Side-chain substitutions in a minibinder against an SRPBCC family protein

The starting design was a 63-residue helical minibinder that laid its first two helices across a largely helical face of its target, an SRPBCC family protein from Actinomycetes. No binding measurements enter this account; every structure and outcome was computed.

Target sequence: MAVAYASAVIGAEPDEVWELARDFGGLPGWHPAIATSEIEGGGAPSVGAVRRLTTPDGGVIRERLVALDDAQRSYTYDIIESPFAVRSYRATIHLLPITATGGTFAEWYAHFDADAADEPDLRRNFERGVFATGLAALGTRLAG

Starting binder sequence: MDIKDMTPEELEEDNKRLLLEIAKDWLKEDGIDISNMSDDDIYQLIMAYYFGGGEAKKKILKQ

Backbone model:
Amino acid sequence: MAVAYASAVIGAEPDEVWELARDFGGLPGWHPAIATSEIEGGGAPSVGAVRRLTTPDGGVIRERLVALDDAQRSYTYDIIESPFAVRSYRATIHLLPITATGGTFAEWYAHFDADAADEPDLRRNFERGVFATGLAALGTRLAG
Amino acid sequence: MDIKDMTPEELEEDNKRLLLEIAKDWLKEDGIDISNMSDDDIYQLIMAYYFGGGEAKKKILKQ
Repeated sequence: MAVAYASAVIGAEPDEVWELARDFGGLPGWHPAIATSEIEGGGAPSVGAVRRLTTPDGGVIRERLVALDDAQRSYTYDIIESPFAVRSYRATIHLLPITATGGTFAEWYAHFDADAADEPDLRRNFERGVFATGLAALGTRLAG
Repeated sequence: MDIKDMTPEELEEDNKRLLLEIAKDWLKEDGIDISNMSDDDIYQLIMAYYFGGGEAKKKILKQ
């Protein structure tokens, strides 16, 4: 079981960041590597919902919402289907207040199972491509 | 412009711009020289290097 982790400081209040981040079906609105997102079956995203994501190069990623906690400002999801060479993947986005500034400490991480030979490339993909890029973009979108 | 006011085409363009803005620094930090590349070529490299598998990375870096 391998781990991928990234974090960032976002210059916006935690509830403002969470309002954007918590929208499970809205990832393309802030993550620049995601072209489209649809909640399968339609309707409001609740625990058990699956988002079907596409990337600009035509890749498909399907992910299931496992947990959403508005009080802690976190959500957790699994990969059901993806082009990544993982046997399992569970990730969490979690926001913490920085009380000294009024800003937000955001972290995004995953535990994943894959062949050892694939772990370095997968960690780079998740940490840099998905997590670090997404958190930087989230901060940029909220800075206005 | 707020993202809510963008057409799908405008959002796609702005996301490409944002991805380039953020991920060019990752490429430089990872020791990849992009100084002679067009933005379109850099975008394709970003997608292969950070979102593709190891084989895509090898193909790009062999050049």

Binder helix 1 ran from the target's Pro32 and Arg141, past Ala137 and Thr133, to Arg128. Helix 2 lay against the target's Ala33, Pro56, Arg124 and Gly129. Each candidate below carried one or two binder substitutions and was compared with the reference, the best design up to that point.

The first candidate was Trp26Tyr, in helix 1, where the tryptophan rested against the target's Arg128 and Ala132. Predicted affinity went up, and this became the reference. Tyrosine kept both contacts and added the target's Thr133, so the smaller ring may have fitted better against the target helix.

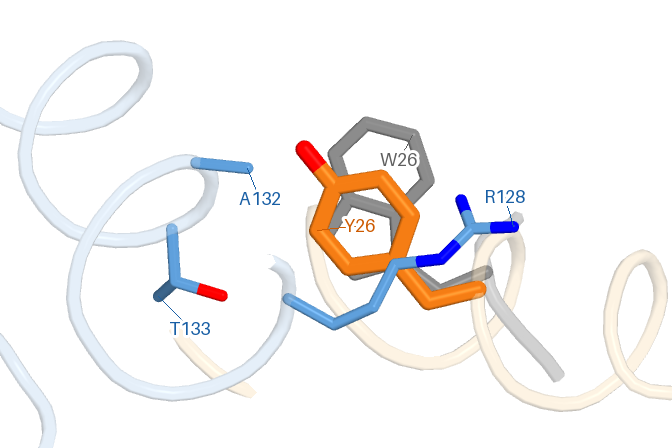
Trp26Tyr beside the target's Arg128, Ala132 and Thr133, with the old side chain gray, the new one orange and target residues blue. In every panel, a dashed line is a polar contact in that particular model; some don't hold up in repeat predictions, and the text doesn't count them.

Tyr50Phe was paired with Gly53Asn. Tyr50, in helix 2, lay against the target's Arg124, Arg128 and Gly129, while Gly53, in the following loop, had no lasting contact. The computed verdict was inconsequential, and the reference stood. Phenylalanine kept the same partners and asparagine found none, suggesting that the tyrosine hydroxyl contributed little.

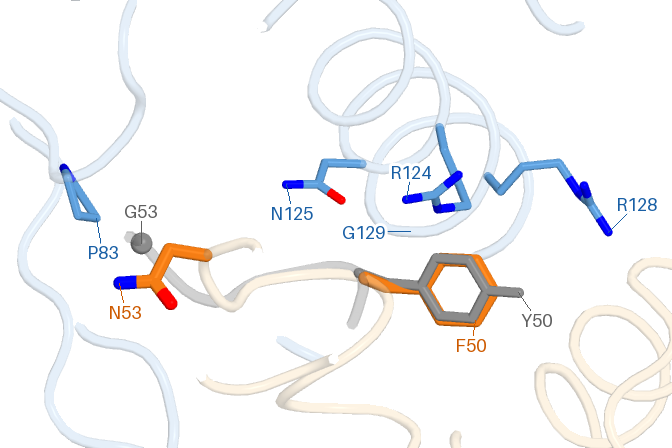
Tyr50Phe and Gly53Asn with the target's Pro83, Arg124, Asn125, Arg128 and Gly129.

Glu29Gln removed a helix 1 charge that formed a salt bridge with the target's Arg128. Modelled in the complex, the variant seemed no different as a binder and was not kept. Glutamine lay against the arginine and hydrogen-bonded to it, which probably compensated for the lost pairing.

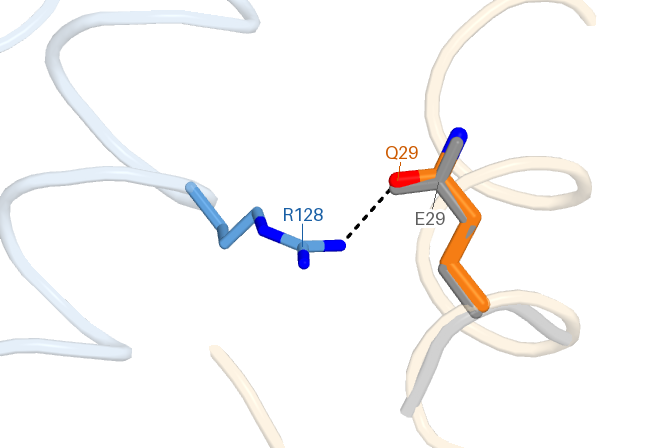
Glu29Gln next to the target's Arg128.

Asp14Lys reversed a helix 1 charge that paired with the target's Arg141. With this substitution, the binder was predicted to hold more loosely, and the reference stayed. Lysine found no stable partner. The binder's Ile3 also lost touch with Arg141, and its Asn15 lost a hydrogen bond to the target's Pro28 backbone. Placing a positive charge near the arginine apparently unsettled the surrounding contacts.

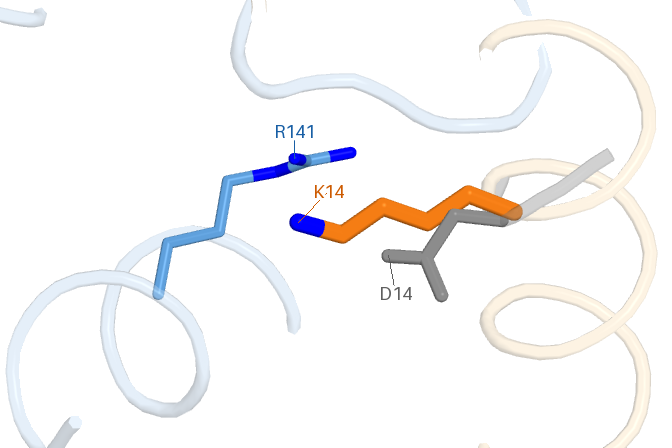
Asp14Lys next to the target's Arg141.

Arg17Glu replaced a helix 1 arginine that sat close to the like charge of the target's Arg141. Predicted affinity was flat, so the reference stood. Glutamate formed no persistent contact, and the original repulsion had presumably cost little.

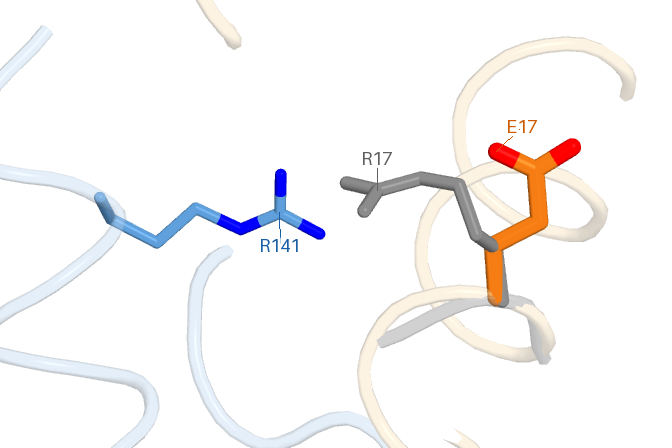
Arg17Glu near the target's Arg141.

Asn15Tyr altered a helix 1 residue that touched the target's Pro32 and hydrogen-bonded to both Arg141 and the backbone of Pro28. The computed effect was severely detrimental, and the candidate was dropped. The binder could no longer be placed reliably on the target. A bulky ring probably could neither fit this space nor reproduce the amide's hydrogen bonds.

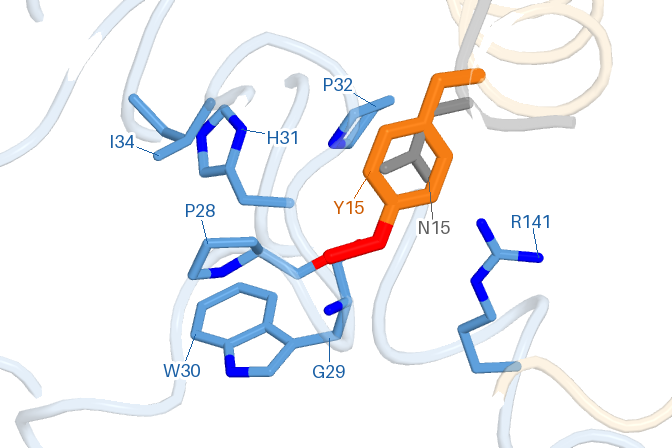
Asn15Tyr among the target's Pro28, Gly29, Trp30, His31, Pro32, Ile34 and Arg141.

Arg17Thr put a small neutral residue in place of the arginine near the target's Arg141. In the modelled complex it appeared to bind about as well as the reference, which was retained. Like glutamate, threonine made no lasting contact, so this position seemed peripheral.

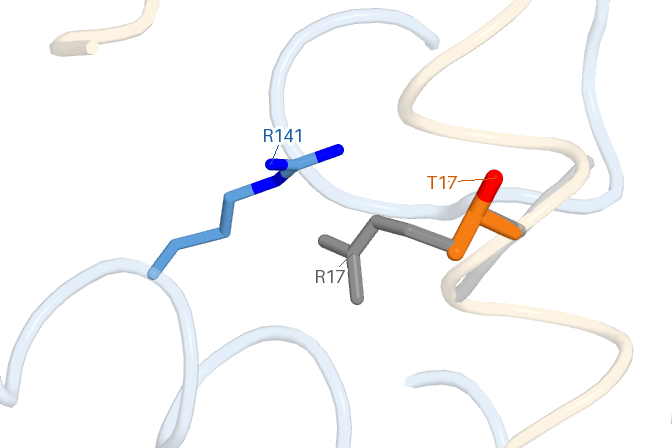
Arg17Thr near the target's Arg141.

Leu19Lys introduced a charge in helix 1, where leucine sat against the target's Pro32 and Ala33. The binder was then expected to bind far more loosely, and the substitution was discarded. Lysine reached the same two residues, but the binder's Asn15 lost its bond to the target's Pro28, and its Tyr26 exchanged packing on Ala132 and Thr133 for hydrogen bonds to Thr133. The likely cost was burying a charge against a nonpolar patch, which new hydrogen bonds did not repay.

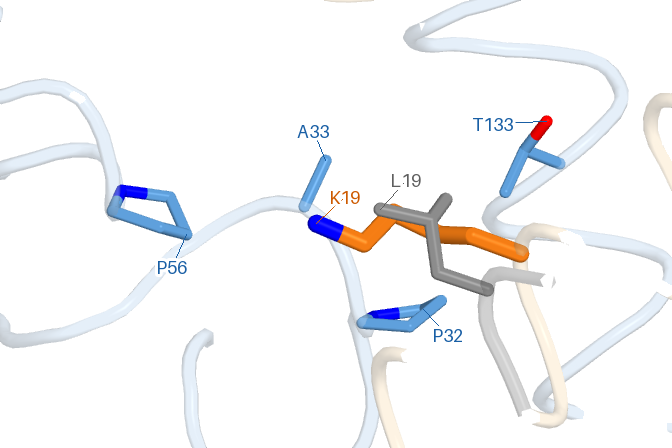
Leu19Lys with the target's Pro32, Ala33, Pro56 and Thr133.

Phe51Pro changed a helix 2 ring that nestled among the target's His31, Ala33, Gly129 and Val130. Predicted affinity fell sharply, leaving the reference in place. No dependable binding arrangement emerged. Proline presumably left the pocket empty and, lacking a backbone amide hydrogen, may also have distorted the helix.

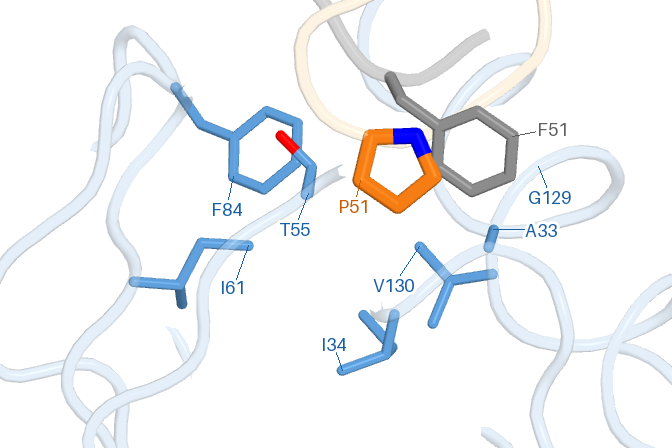
Phe51Pro with the target's Ala33, Ile34, Thr55, Ile61, Phe84, Gly129 and Val130.

Tyr49Gly removed a helix 2 side chain at a position that touched the target's Arg124 and made a backbone hydrogen bond with it. The computed verdict was strongly detrimental, and it was not adopted. Glycine held no contact, and the binder's Tyr26 and Tyr43 lost packing elsewhere, although Leu11 and Phe51 gained some. Such scattered changes suggested that flexible glycine loosened the helix and shifted the binder.

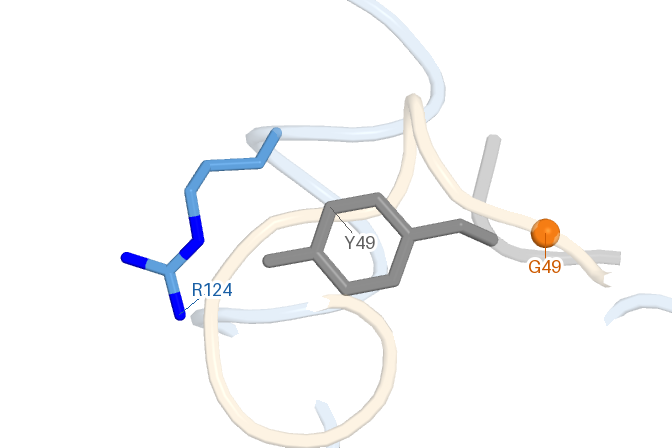
Tyr49Gly next to the target's Arg124.

Gly54Pro fell at the start of helix 3, where glycine had no regular contact with the target. The modelled variant appeared to be a stronger binder and became the reference. Proline touched the target's Ala85. The binder's Asp30 gained a salt bridge to Arg124 as Tyr49 and Tyr50 ceased packing against it, Tyr49 made a backbone hydrogen bond with the target's Asn125, and Met47 reached the target's Ala33. Proline often suits the start of a helix and may have steadied this turn.

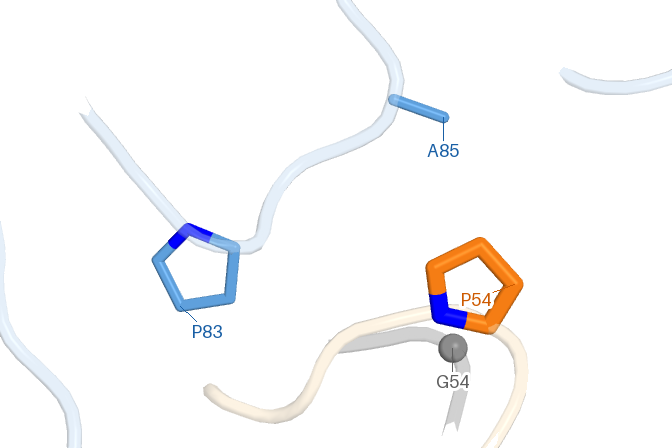
Gly54Pro with the target's Pro83 and Ala85.

Leu18Ile came together with Tyr43Arg. Leu18, in helix 1, contacted the target's Pro32, Ala137 and Thr140, and Tyr43, in helix 2, rested on its Pro56. With both in place, binding was predicted to be much looser, and neither was kept. Isoleucine retained Ala137 and reached Arg141 but lost the other two partners, while the new arginine made no stable contact. The binder's Leu19 and Ile22 also lost packing. Poorer nonpolar fit was a plausible cause, though the loss could not be assigned to either substitution alone.

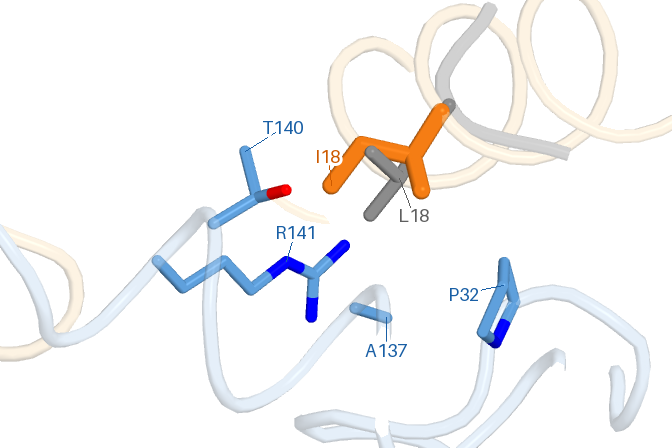
Leu18Ile with the target's Pro32, Ala137, Thr140 and Arg141.

Asn15Trp was combined with Tyr49His. Asn15 bridged the target's Pro28 and Arg141 beside Pro32, and Tyr49 made its backbone hydrogen bond with the target's Asn125. Predicted affinity dropped steeply, and the reference stood. The model gave no trustworthy placement for the binder. This resembled Asn15Tyr and fitted the idea that position 15 had no room for a ring, but the histidine's share remained unknown.

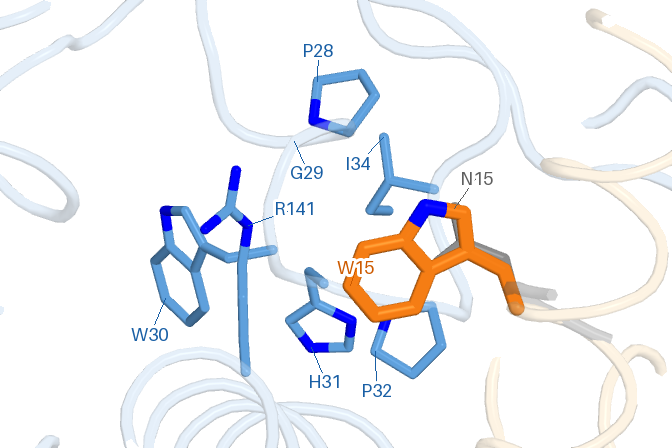
Asn15Trp among the target's Pro28, Gly29, Trp30, His31, Pro32, Ile34 and Arg141.

Met47Ile and Phe51Trp were made together in helix 2. Methionine touched the target's Ala33, Pro56 and Asp57, and phenylalanine its Ala33, Thr55, Gly129 and Val130. The pair was computed to be beneficial and became the reference. Isoleucine kept methionine's partners. Tryptophan kept phenylalanine's, added the target's His31, Ile34 and Ile61, and hydrogen-bonded to the Gly129 backbone. Fuller occupation of the pocket was a plausible explanation, although neither substitution was tested alone.

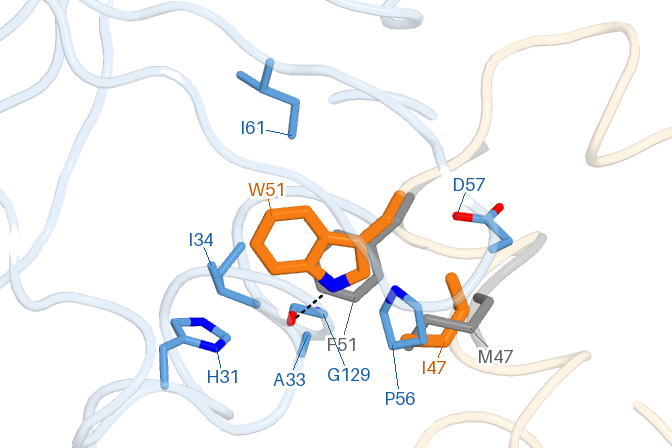
Phe51Trp and Met47Ile with the target's His31, Ala33, Ile34, Pro56, Asp57, Ile61 and Gly129.

Glu29Asp shortened the side chain that paired with the target's Arg128. In the modelled complex, binding seemed unchanged, and the reference was retained. Aspartate only grazed the arginine. Together with Glu29Gln, this suggested that the salt bridge was dispensable, perhaps because the binder's Asp30 also engaged Arg128.

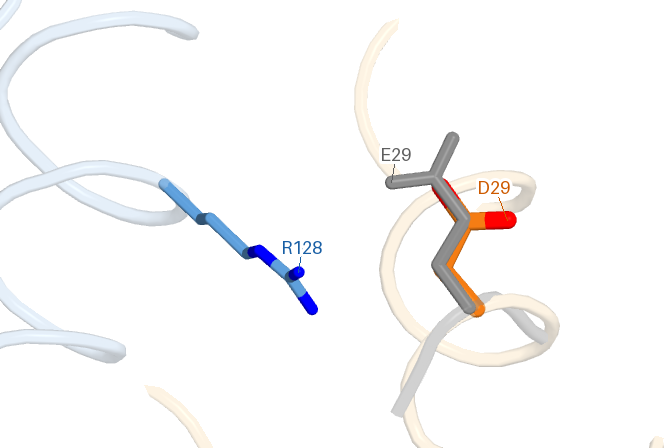
Glu29Asp next to the target's Arg128.

Asp30Glu lengthened a helix 1 residue that lay against the target's Arg124 and Arg128 and formed salt bridges with both. The binder was predicted to bind as before, so the substitution was not carried forward. Glutamate kept both salt bridges but packed only against Arg124. These long, flexible arginines could apparently accommodate either acid.

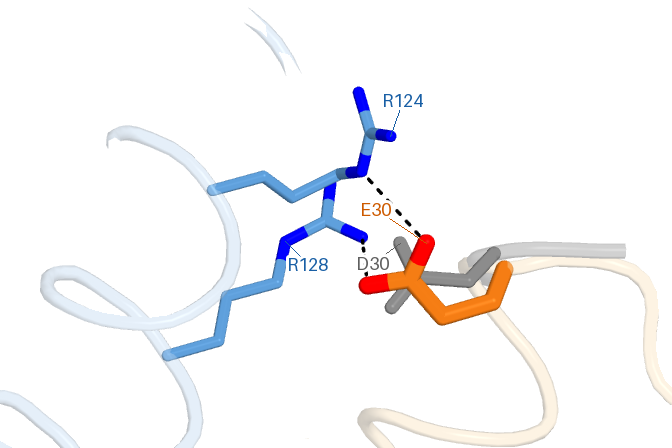
Asp30Glu with the target's Arg124 and Arg128.

The best design overall carried Trp26Tyr, Met47Ile, Phe51Trp and Gly54Pro. It was predicted to bind far better than the starting design, with a confidently modelled interface. The contacts of Tyr26 with the target's Thr133 and of Pro54 with its Ala85 did not persist in this model, so they may not fully explain those gains.

Final binder sequence: MDIKDMTPEELEEDNKRLLLEIAKDYLKEDGIDISNMSDDDIYQLIIAYYWGGPEAKKKILKQ

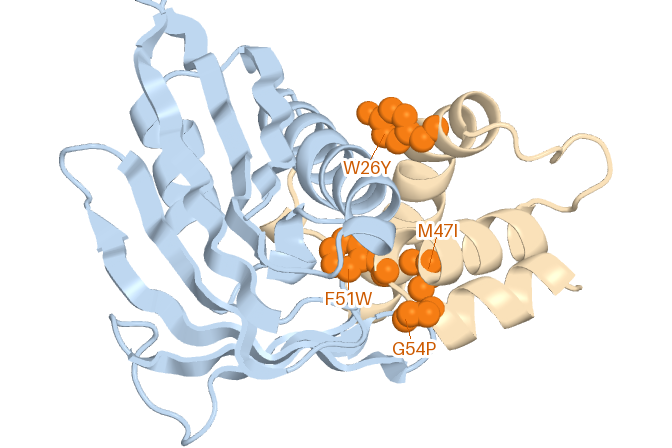
The whole final complex, with the target pale blue, the binder pale orange and side chains that differ from the start as orange spheres.

For this target, the predictions favored a nonpolar center with polar anchors at its edge. Binder Leu18, Leu19 and Ile22 covered the surface from the target's Pro32 and Ala33 to Ala137, with tyrosine preferred over tryptophan at 26. Binder position 51 suited a large aromatic in the pocket by the target's Ile34 and Val130, best as tryptophan accompanied by Ile47. Near the target's Arg141, the models favored keeping the compact hydrogen-bonding Asn15 and the acidic Asp14. They also favored retaining Tyr43 and Tyr49 and starting helix 3 with Pro54.

Binder positions 17 and 29 tolerated the substitutions tried, 30 accepted either acid, and 50 accepted phenylalanine alongside Asn53. The predictions argued against bulky rings at 15, lysine at 14 or 19, glycine at 49, proline at 51, and the combination of Ile18 with Arg43.